Interviewer: The target is an HPt domain-containing protein from Gammaproteobacteria: MECDNQGAHVTELPVFDPQEALRVTGNRAAIATHLLGLFLNELPEARLVITDLAADGEREALRARVHKLAGSAMYCGAVRLLAASRALEAAIEDGAADVDIETGTRSVLDEIGRFIAAAPKMPG

The starting nanobody, numbered sequentially along its chain, is: QVQLVETGGGLVQAGGSLRLSCVASGGTFSIAAMGWFRQAPGKERDFVAGIWFSDGETYYQDSVKGRFTISRDNAKNTVYLQMNSLKPEDTAVYYCKAIQIGLGIFSRRNKVWGRGTLVTVSS

A model of the two together, with the target as the first chain:
């Protein structure tokens, strides 16, 4: 139970929540497994694109890409990555300072790496 | 500042192979990622392949999967693109790109492009 969701304590979330992935796909395990496979295939690209957009200072393009990533993370039970992505998106929308956007971007990139690393231990 | 030099382009018959090299030099910052892009005449510059330096993860455009392989020389700031089963549609100027991590803030541009190397695949 994630009782203290006060501001998304990312480090207290699991890297992968399979029950959440099942719930958001209507408890259809085959669909959840398929979406997970698609997500894992696209994450290396997402990491490269996000790094590129951040290096260019393309804040709106970065926000839009992270928004897309958050949507995919939600369907795949990537709850840490989802929380980091939403935090970065919100920081950009709120006009946060460059240092805060840099911190949020590094958090998203780290969580992408963690999810990729966790994949060999995931069911199906 | 970091400079990228591509080599290995040239003329090759369809079905042939070619290996591109990209050497990064002149910089003091760590490279986070390197990759290859290509631009055919009259087309936009398109991503081909990339490699993330910290864990070696790679990504490929769908049209080159299974035919192209990006790799890295751990002892050098060099990446390679091995191109097999080449098709006339692969004809383009191939550009190397590096994203370096500086000690500074995102507001500094950390992207570097090479000058490109021409690959022509004849039928």
């Amino acid at each position: 139970m994630e009782c203290d969701n006060q501001g998304a304590h990312v480090t207290e979330l699991p890297v992968f929540d399979p029950q959440e992935a099942l719930r958001v796909t209507g408890n259809r395990a085959a669909i959840a497994t398929h979406l997970l496979g698609l997500f894992l295939n696209e994450l290396p690209e997402a990491r490269l694109v996000i790094t590129d957009l951040a290096a260019d200072g393309e804040r709106e393009a970065l926000r839009a890409r992270v928004h897309k990533l958050a949507g995919s993370a939600m369907y795949c039970g990537a709850v840490r990555l989802l929380a980091a992505s939403r935090a970065l998106e919100a920081a950009i929308e709120d006009g946060a300072a460059d240092v805060d956007i840099e911190t949020g971007t590094r958090s998203v990139l780290d969580e992408i790496g963690r999810f990729i690393a966790a994949a060999p231990k995931m069911p199906g | 500042q970091v400079q990228l030099v591509e080599t290995g382009g040239g003329l090759v018959q369809a079905g042939g192979s070619l290996r591109l090299s990209c050497v990064a030099s002149g910089g003091t910052f760590s490279i986070a990622a390197m990759g290859w892009f290509r631009q055919a005449p009259g087309k936009e510059r398109d991503f081909v392949a990339g490699i993330w330096f910290s864990d070696g993860e790679t990504y490929y455009q769908d049209s080159v999967k299974g035919r192209f392989t990006i790799s890295r020389d751990n002892a050098k700031n060099t990446v390679y693109l091995q191109m097999n089963s080449l098709k006339p549609e692969d004809t383009a100027v191939y550009y190397c790109k590096a994203i370096q991590i500086g000690l500074g803030i995102f507001s500094r541009r950390n992207k570097v492009w090479g000058r490109g190397t021409l690959v022509t695949v004849s039928s």

Designer: Every structure and binding change here is computed, not measured.

Interviewer: With D to R at binder position 55, does the nanobody hold on as well as before?

Designer: No, it is predicted to hold on far less well. Our D55, in the CDR2 loop, forms a salt bridge with the target's R47. Arginine puts like charges together, which probably explains why no reliable pose emerges.

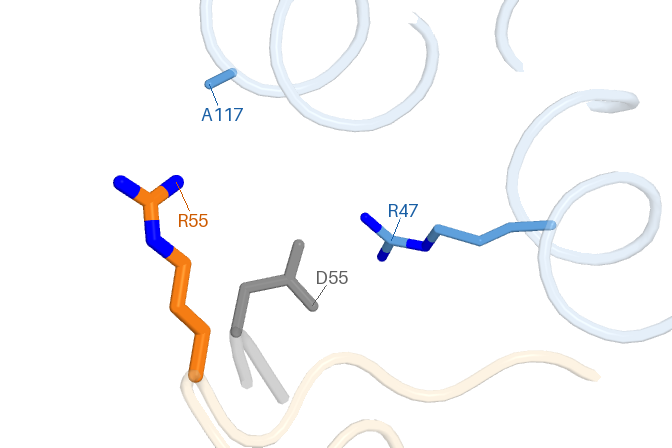
D to R at position 55 near target R47 and A117, with the old side chain gray, the new one orange and target residues blue. The close-ups each come from a single predicted structure, whose polar contacts are dashed; the discussion ignores those that don't recur across predictions.

Interviewer: Would W to Q at position 52 bind better or worse than the starting design?

Designer: Far worse, by prediction. This CDR2 tryptophan rests against target R47 and L48. Glutamine leaves the placement uncertain, presumably because it lacks that broad aromatic face.

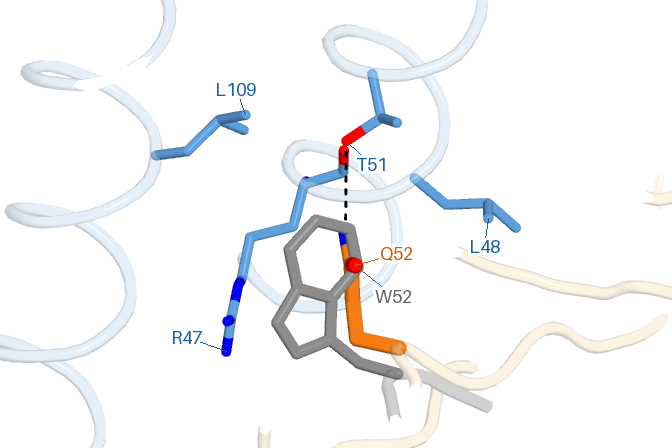
W to Q at position 52, with target R47, L48, T51 and L109.

Interviewer: True or false: F to N at position 106 binds less tightly.

Designer: True, predicted binding weakens. Our F106, in CDR3, lies against target A54, I101 and E102. A small polar amide seems a poor match for that partly greasy patch, and no convincing complex forms.

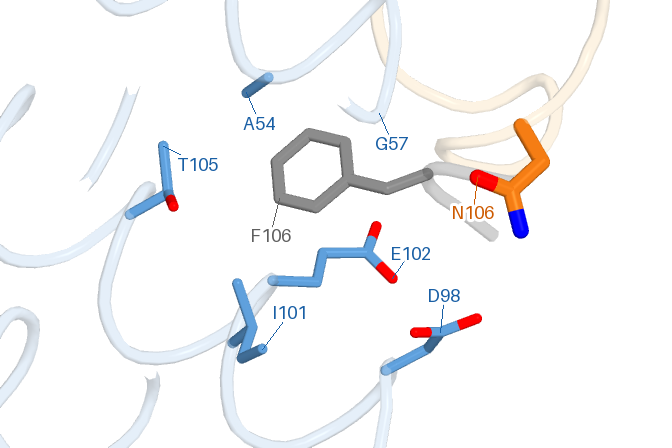
F to N at position 106, laid onto the earlier pose, with target A54, I101 and E102.

Interviewer: Does R to Y at position 108 bind less or more avidly?

Designer: Less avidly, the model says, with no dependable pose. Our R108 in CDR3 only grazes target A55, so the contacts don't explain the loss.

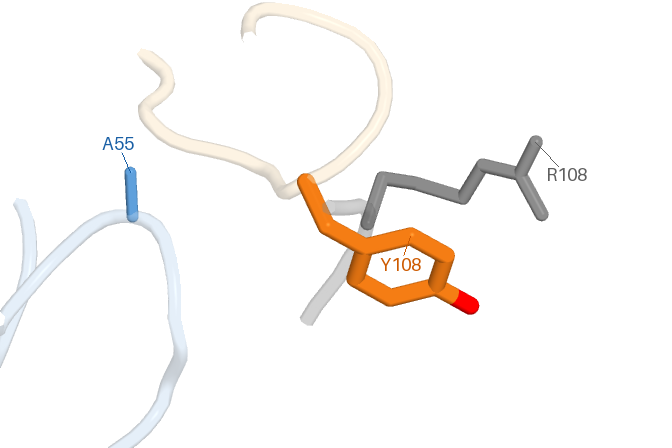
R to Y at position 108, with target A55.

Interviewer: Does K to Y at position 111 make the binder stick better?

Designer: No, it makes predicted binding far worse. This CDR3 lysine touches target D52 and A55 and forms salt bridges with D52 and D56. Neutral tyrosine cannot pair with those charges, a likely reason the pose becomes uncertain.

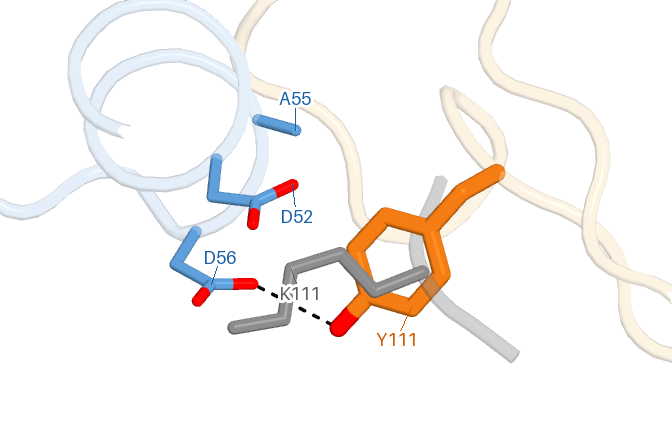
K to Y at position 111, with target D52, A55 and D56.

Interviewer: With S to Y at position 107, does it hold on as well?

Designer: No, it is expected to hold on less well. Our S107 in CDR3 has no consistent target contact, and the variant has no reliable pose. Bulk might disturb the loop, but the contacts give no answer.

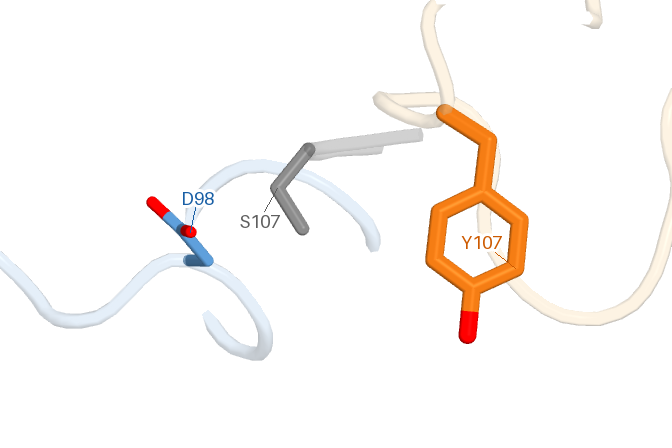
S to Y at position 107, laid onto the earlier pose, with target D98.

Interviewer: Is F to R at position 106 better or worse?

Designer: Worse, in the prediction, with the placement in doubt. Arginine could in principle pair with target E102, but it probably cannot replace the ring's packing against A54 and I101.

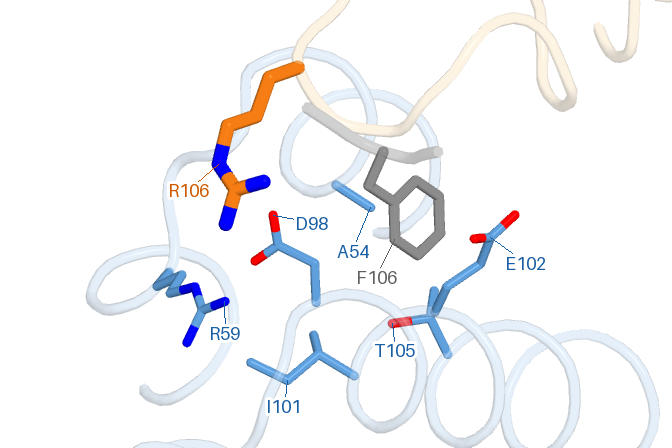
F to R at position 106, laid onto the earlier pose, with target A54, R59, I101 and E102.

Interviewer: True or false: I to R at position 99 binds less tightly.

Designer: True, and the predicted loss is large. Our I99 in CDR3 sits against target T51. A long, charged side chain may not fit where compact isoleucine does, and no trustworthy pose remains.

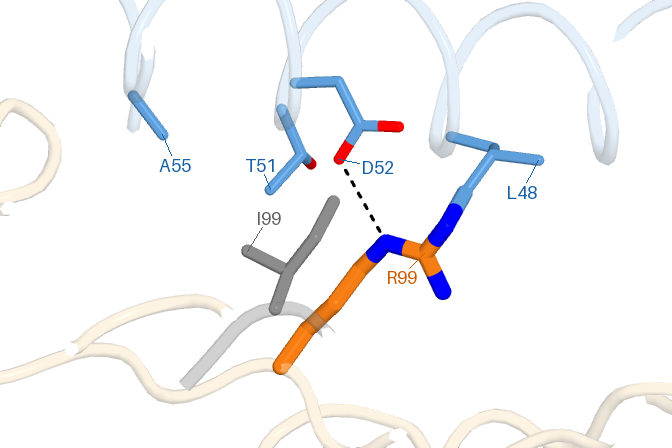
I to R at position 99, with target L48, T51, D52 and A55.

Interviewer: Does K to R at position 97 bind less or more avidly?

Designer: About equally avidly, as modelled. Both residues form a salt bridge from CDR3 to target D52, suggesting that charge matters more than exact shape here. The lysine stays.

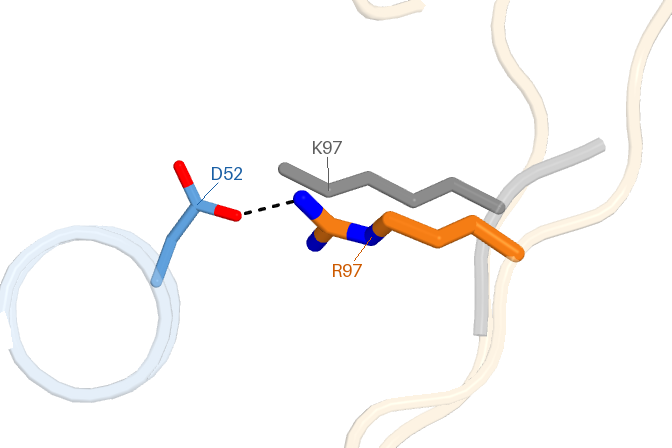
K to R at position 97, with target D52.

Interviewer: Does F to E at position 106 improve sticking?

Designer: No, it worsens computed binding and leaves no clear pose. Glutamate gives up the ring's contact with target A54 and I101, and may also be repelled by E102. The starting sequence remains the best design so far.

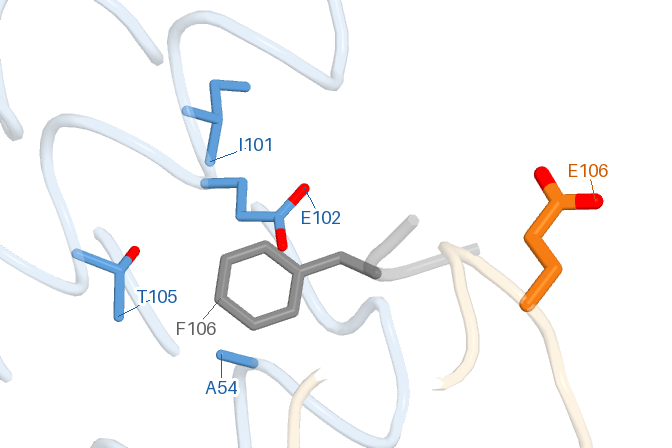
F to E at position 106, laid onto the earlier pose, with target A54, I101, E102 and T105.

Interviewer: With Y to S at position 59, does it hold on as well?

Designer: Yes, and the prediction is even better. Serine keeps the CDR2 tyrosine's contacts with target P44 and E45, while our I105 gains one with target A54. Perhaps the smaller side chain lets the binder settle differently. This replacement is carried forward.

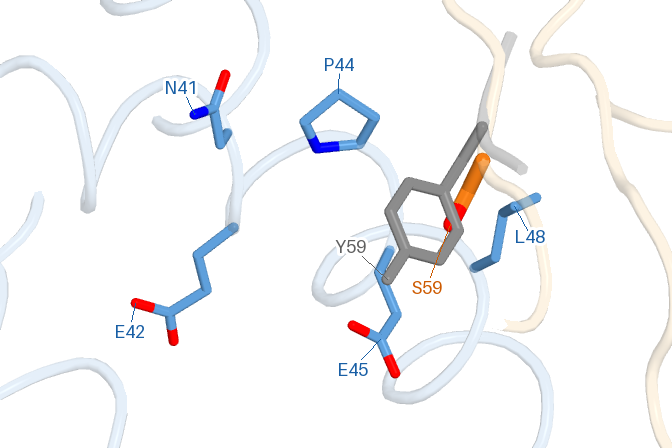
Y to S at position 59, with target P44, E45 and L48.

Interviewer: Would W to F at position 52 bind better or worse than this new best design?

Designer: Far worse, according to the model. Our W52 now touches target R47, L48 and T51, whereas phenylalanine yields no dependable pose. Being aromatic is apparently not enough, and the larger double ring may be needed.

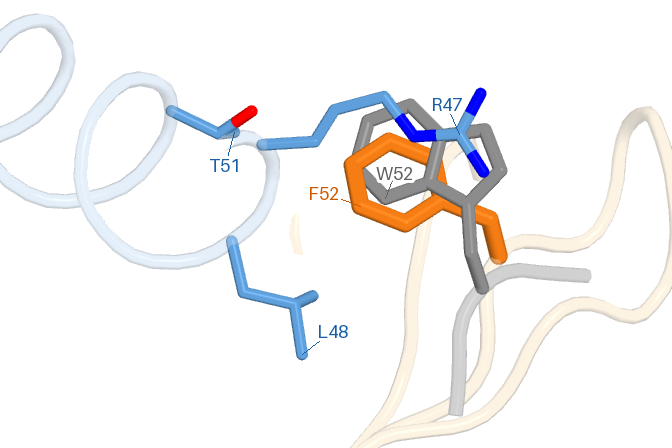
W to F at position 52, with target R47, L48 and T51.

Interviewer: True or false: F to G at position 106 binds less tightly.

Designer: True, as computed. The ring now spans target A54, G57, D98, I101 and E102. Glycine removes that packing and may loosen the loop, leaving the pose unresolved.

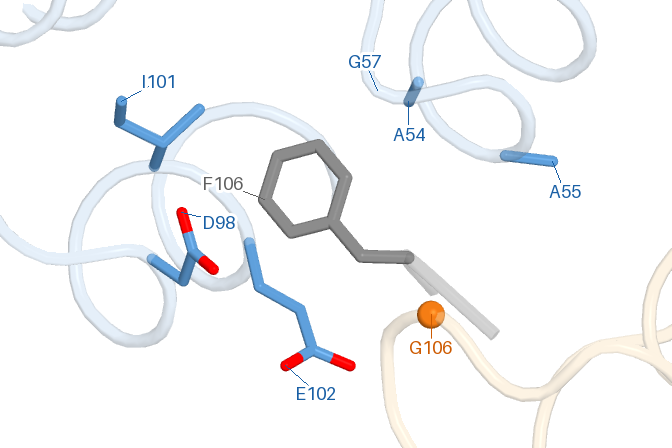
F to G at position 106, laid onto the earlier pose, with target A54, G57, D98, I101 and E102.

Interviewer: Does Q to L at position 100 bind less or more avidly?

Designer: Far more avidly, by prediction. Neither residue touches the target consistently, so contacts don't account for it. Leucine might stabilize the shape of CDR3, though that is a guess. It joins S59 in the best design so far.

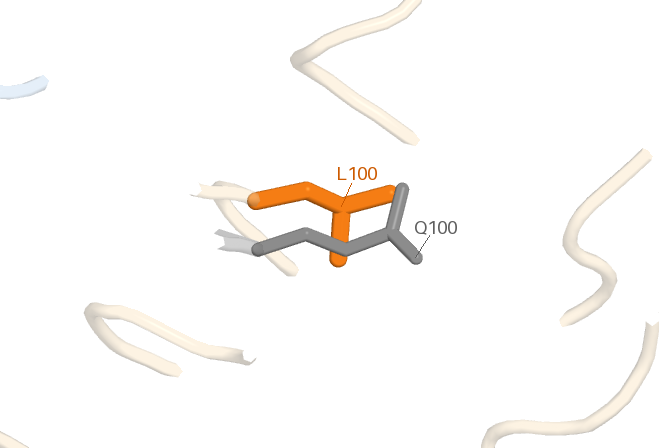
Q to L at position 100, with no target residue close enough to draw.

Interviewer: On that design, does F to R at position 106 help it stick?

Designer: No, predicted binding gets far worse. Phenylalanine covers target G57, D98, I101 and E102, but arginine merely brushes E102. Our I105 also loses target A54 and T105, suggesting that the ring anchors this stretch of loop.

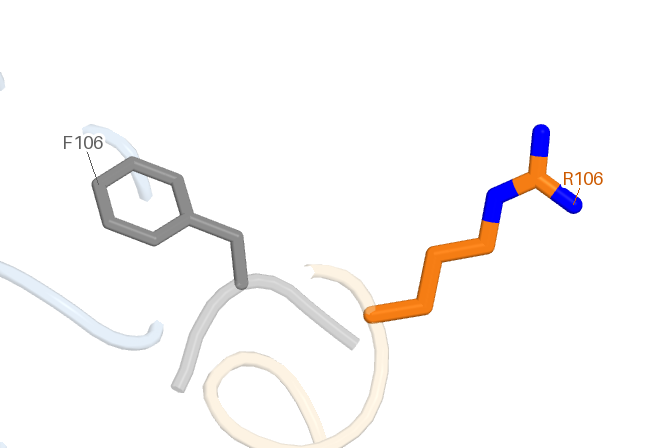
F to R at position 106, with the old binder laid onto the new pose and no target residue close enough to draw.

Interviewer: With L100 in place, does W to F at position 52 hold on as well?

Designer: No, the modelled hold is weaker. Tryptophan reaches target R47, T51 and L109, while phenylalanine meets R47 and L48. Our F106 gains target L62, but our I105 loses target A54. The smaller ring seems to shift the fit, so W52 stays.

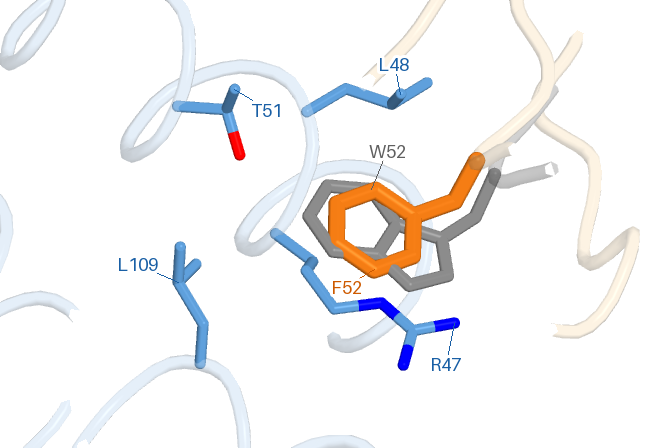
W to F at position 52, with target R47, L48, T51 and L109.

Interviewer: Would E to Q at position 57 bind better or worse than the best design so far?

Designer: Better, the model predicts. Both side chains lie against target P44 and I116 from CDR2. A neutral amide is probably easier than a charge to tuck beside those nonpolar residues. This replacement is kept.

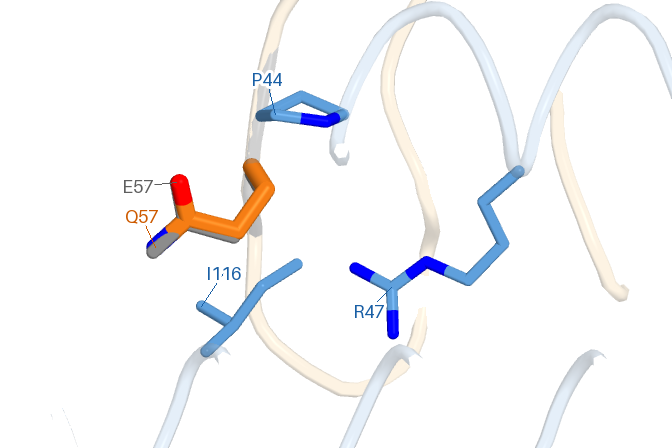
E to Q at position 57, with target P44, R47 and I116.

Interviewer: Which design comes out best overall?

Designer: The one with Y to S at position 59, Q to L at position 100 and E to Q at position 57. It is predicted to bind far better than the start, with a confidently modelled interface.

Its sequence is: QVQLVETGGGLVQAGGSLRLSCVASGGTFSIAAMGWFRQAPGKERDFVAGIWFSDGQTSYQDSVKGRFTISRDNAKNTVYLQMNSLKPEDTAVYYCKAILIGLGIFSRRNKVWGRGTLVTVSS

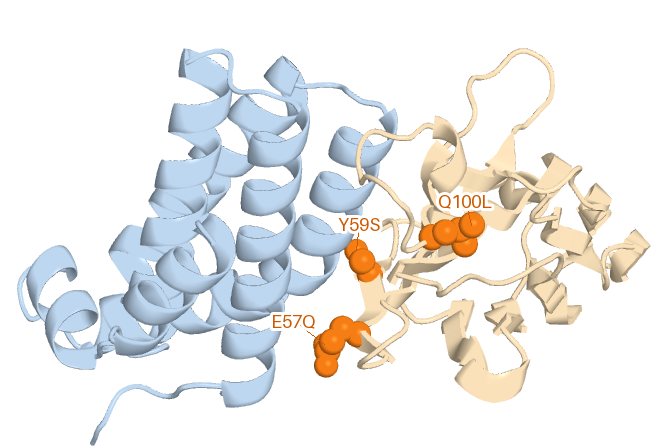
The final complex, with the target pale blue, the binder pale orange and the side chains that differ from the start as orange spheres.

Interviewer: What does this target want from a binder?

Designer: The predictions favor matched charges and fitted nonpolar packing on a mostly helical surface. For charge, they favor binder D55 opposite target R47, lysine or arginine at 97 opposite D52, and K111 opposite D52 and D56.

For packing, they favor binder W52 over target R47, T51 and L109, I99 against T51 and A55, and F106 across A54, G57, D98, I101 and E102. Beside that ring, our I105 packs against the target and hydrogen-bonds through its backbone to target A55 and E102, while our R108 hydrogen-bonds to the backbone of target D56.

Elsewhere in the binder, they prefer neutral glutamine at 57, small serine at 59 and leucine at 100, despite its lack of steady contact. They disfavor reversing the charge at 55, removing it at 111, shrinking W52, putting arginine at 99 or tyrosine at 107 or 108, and trading F106 for anything tiny, polar or charged.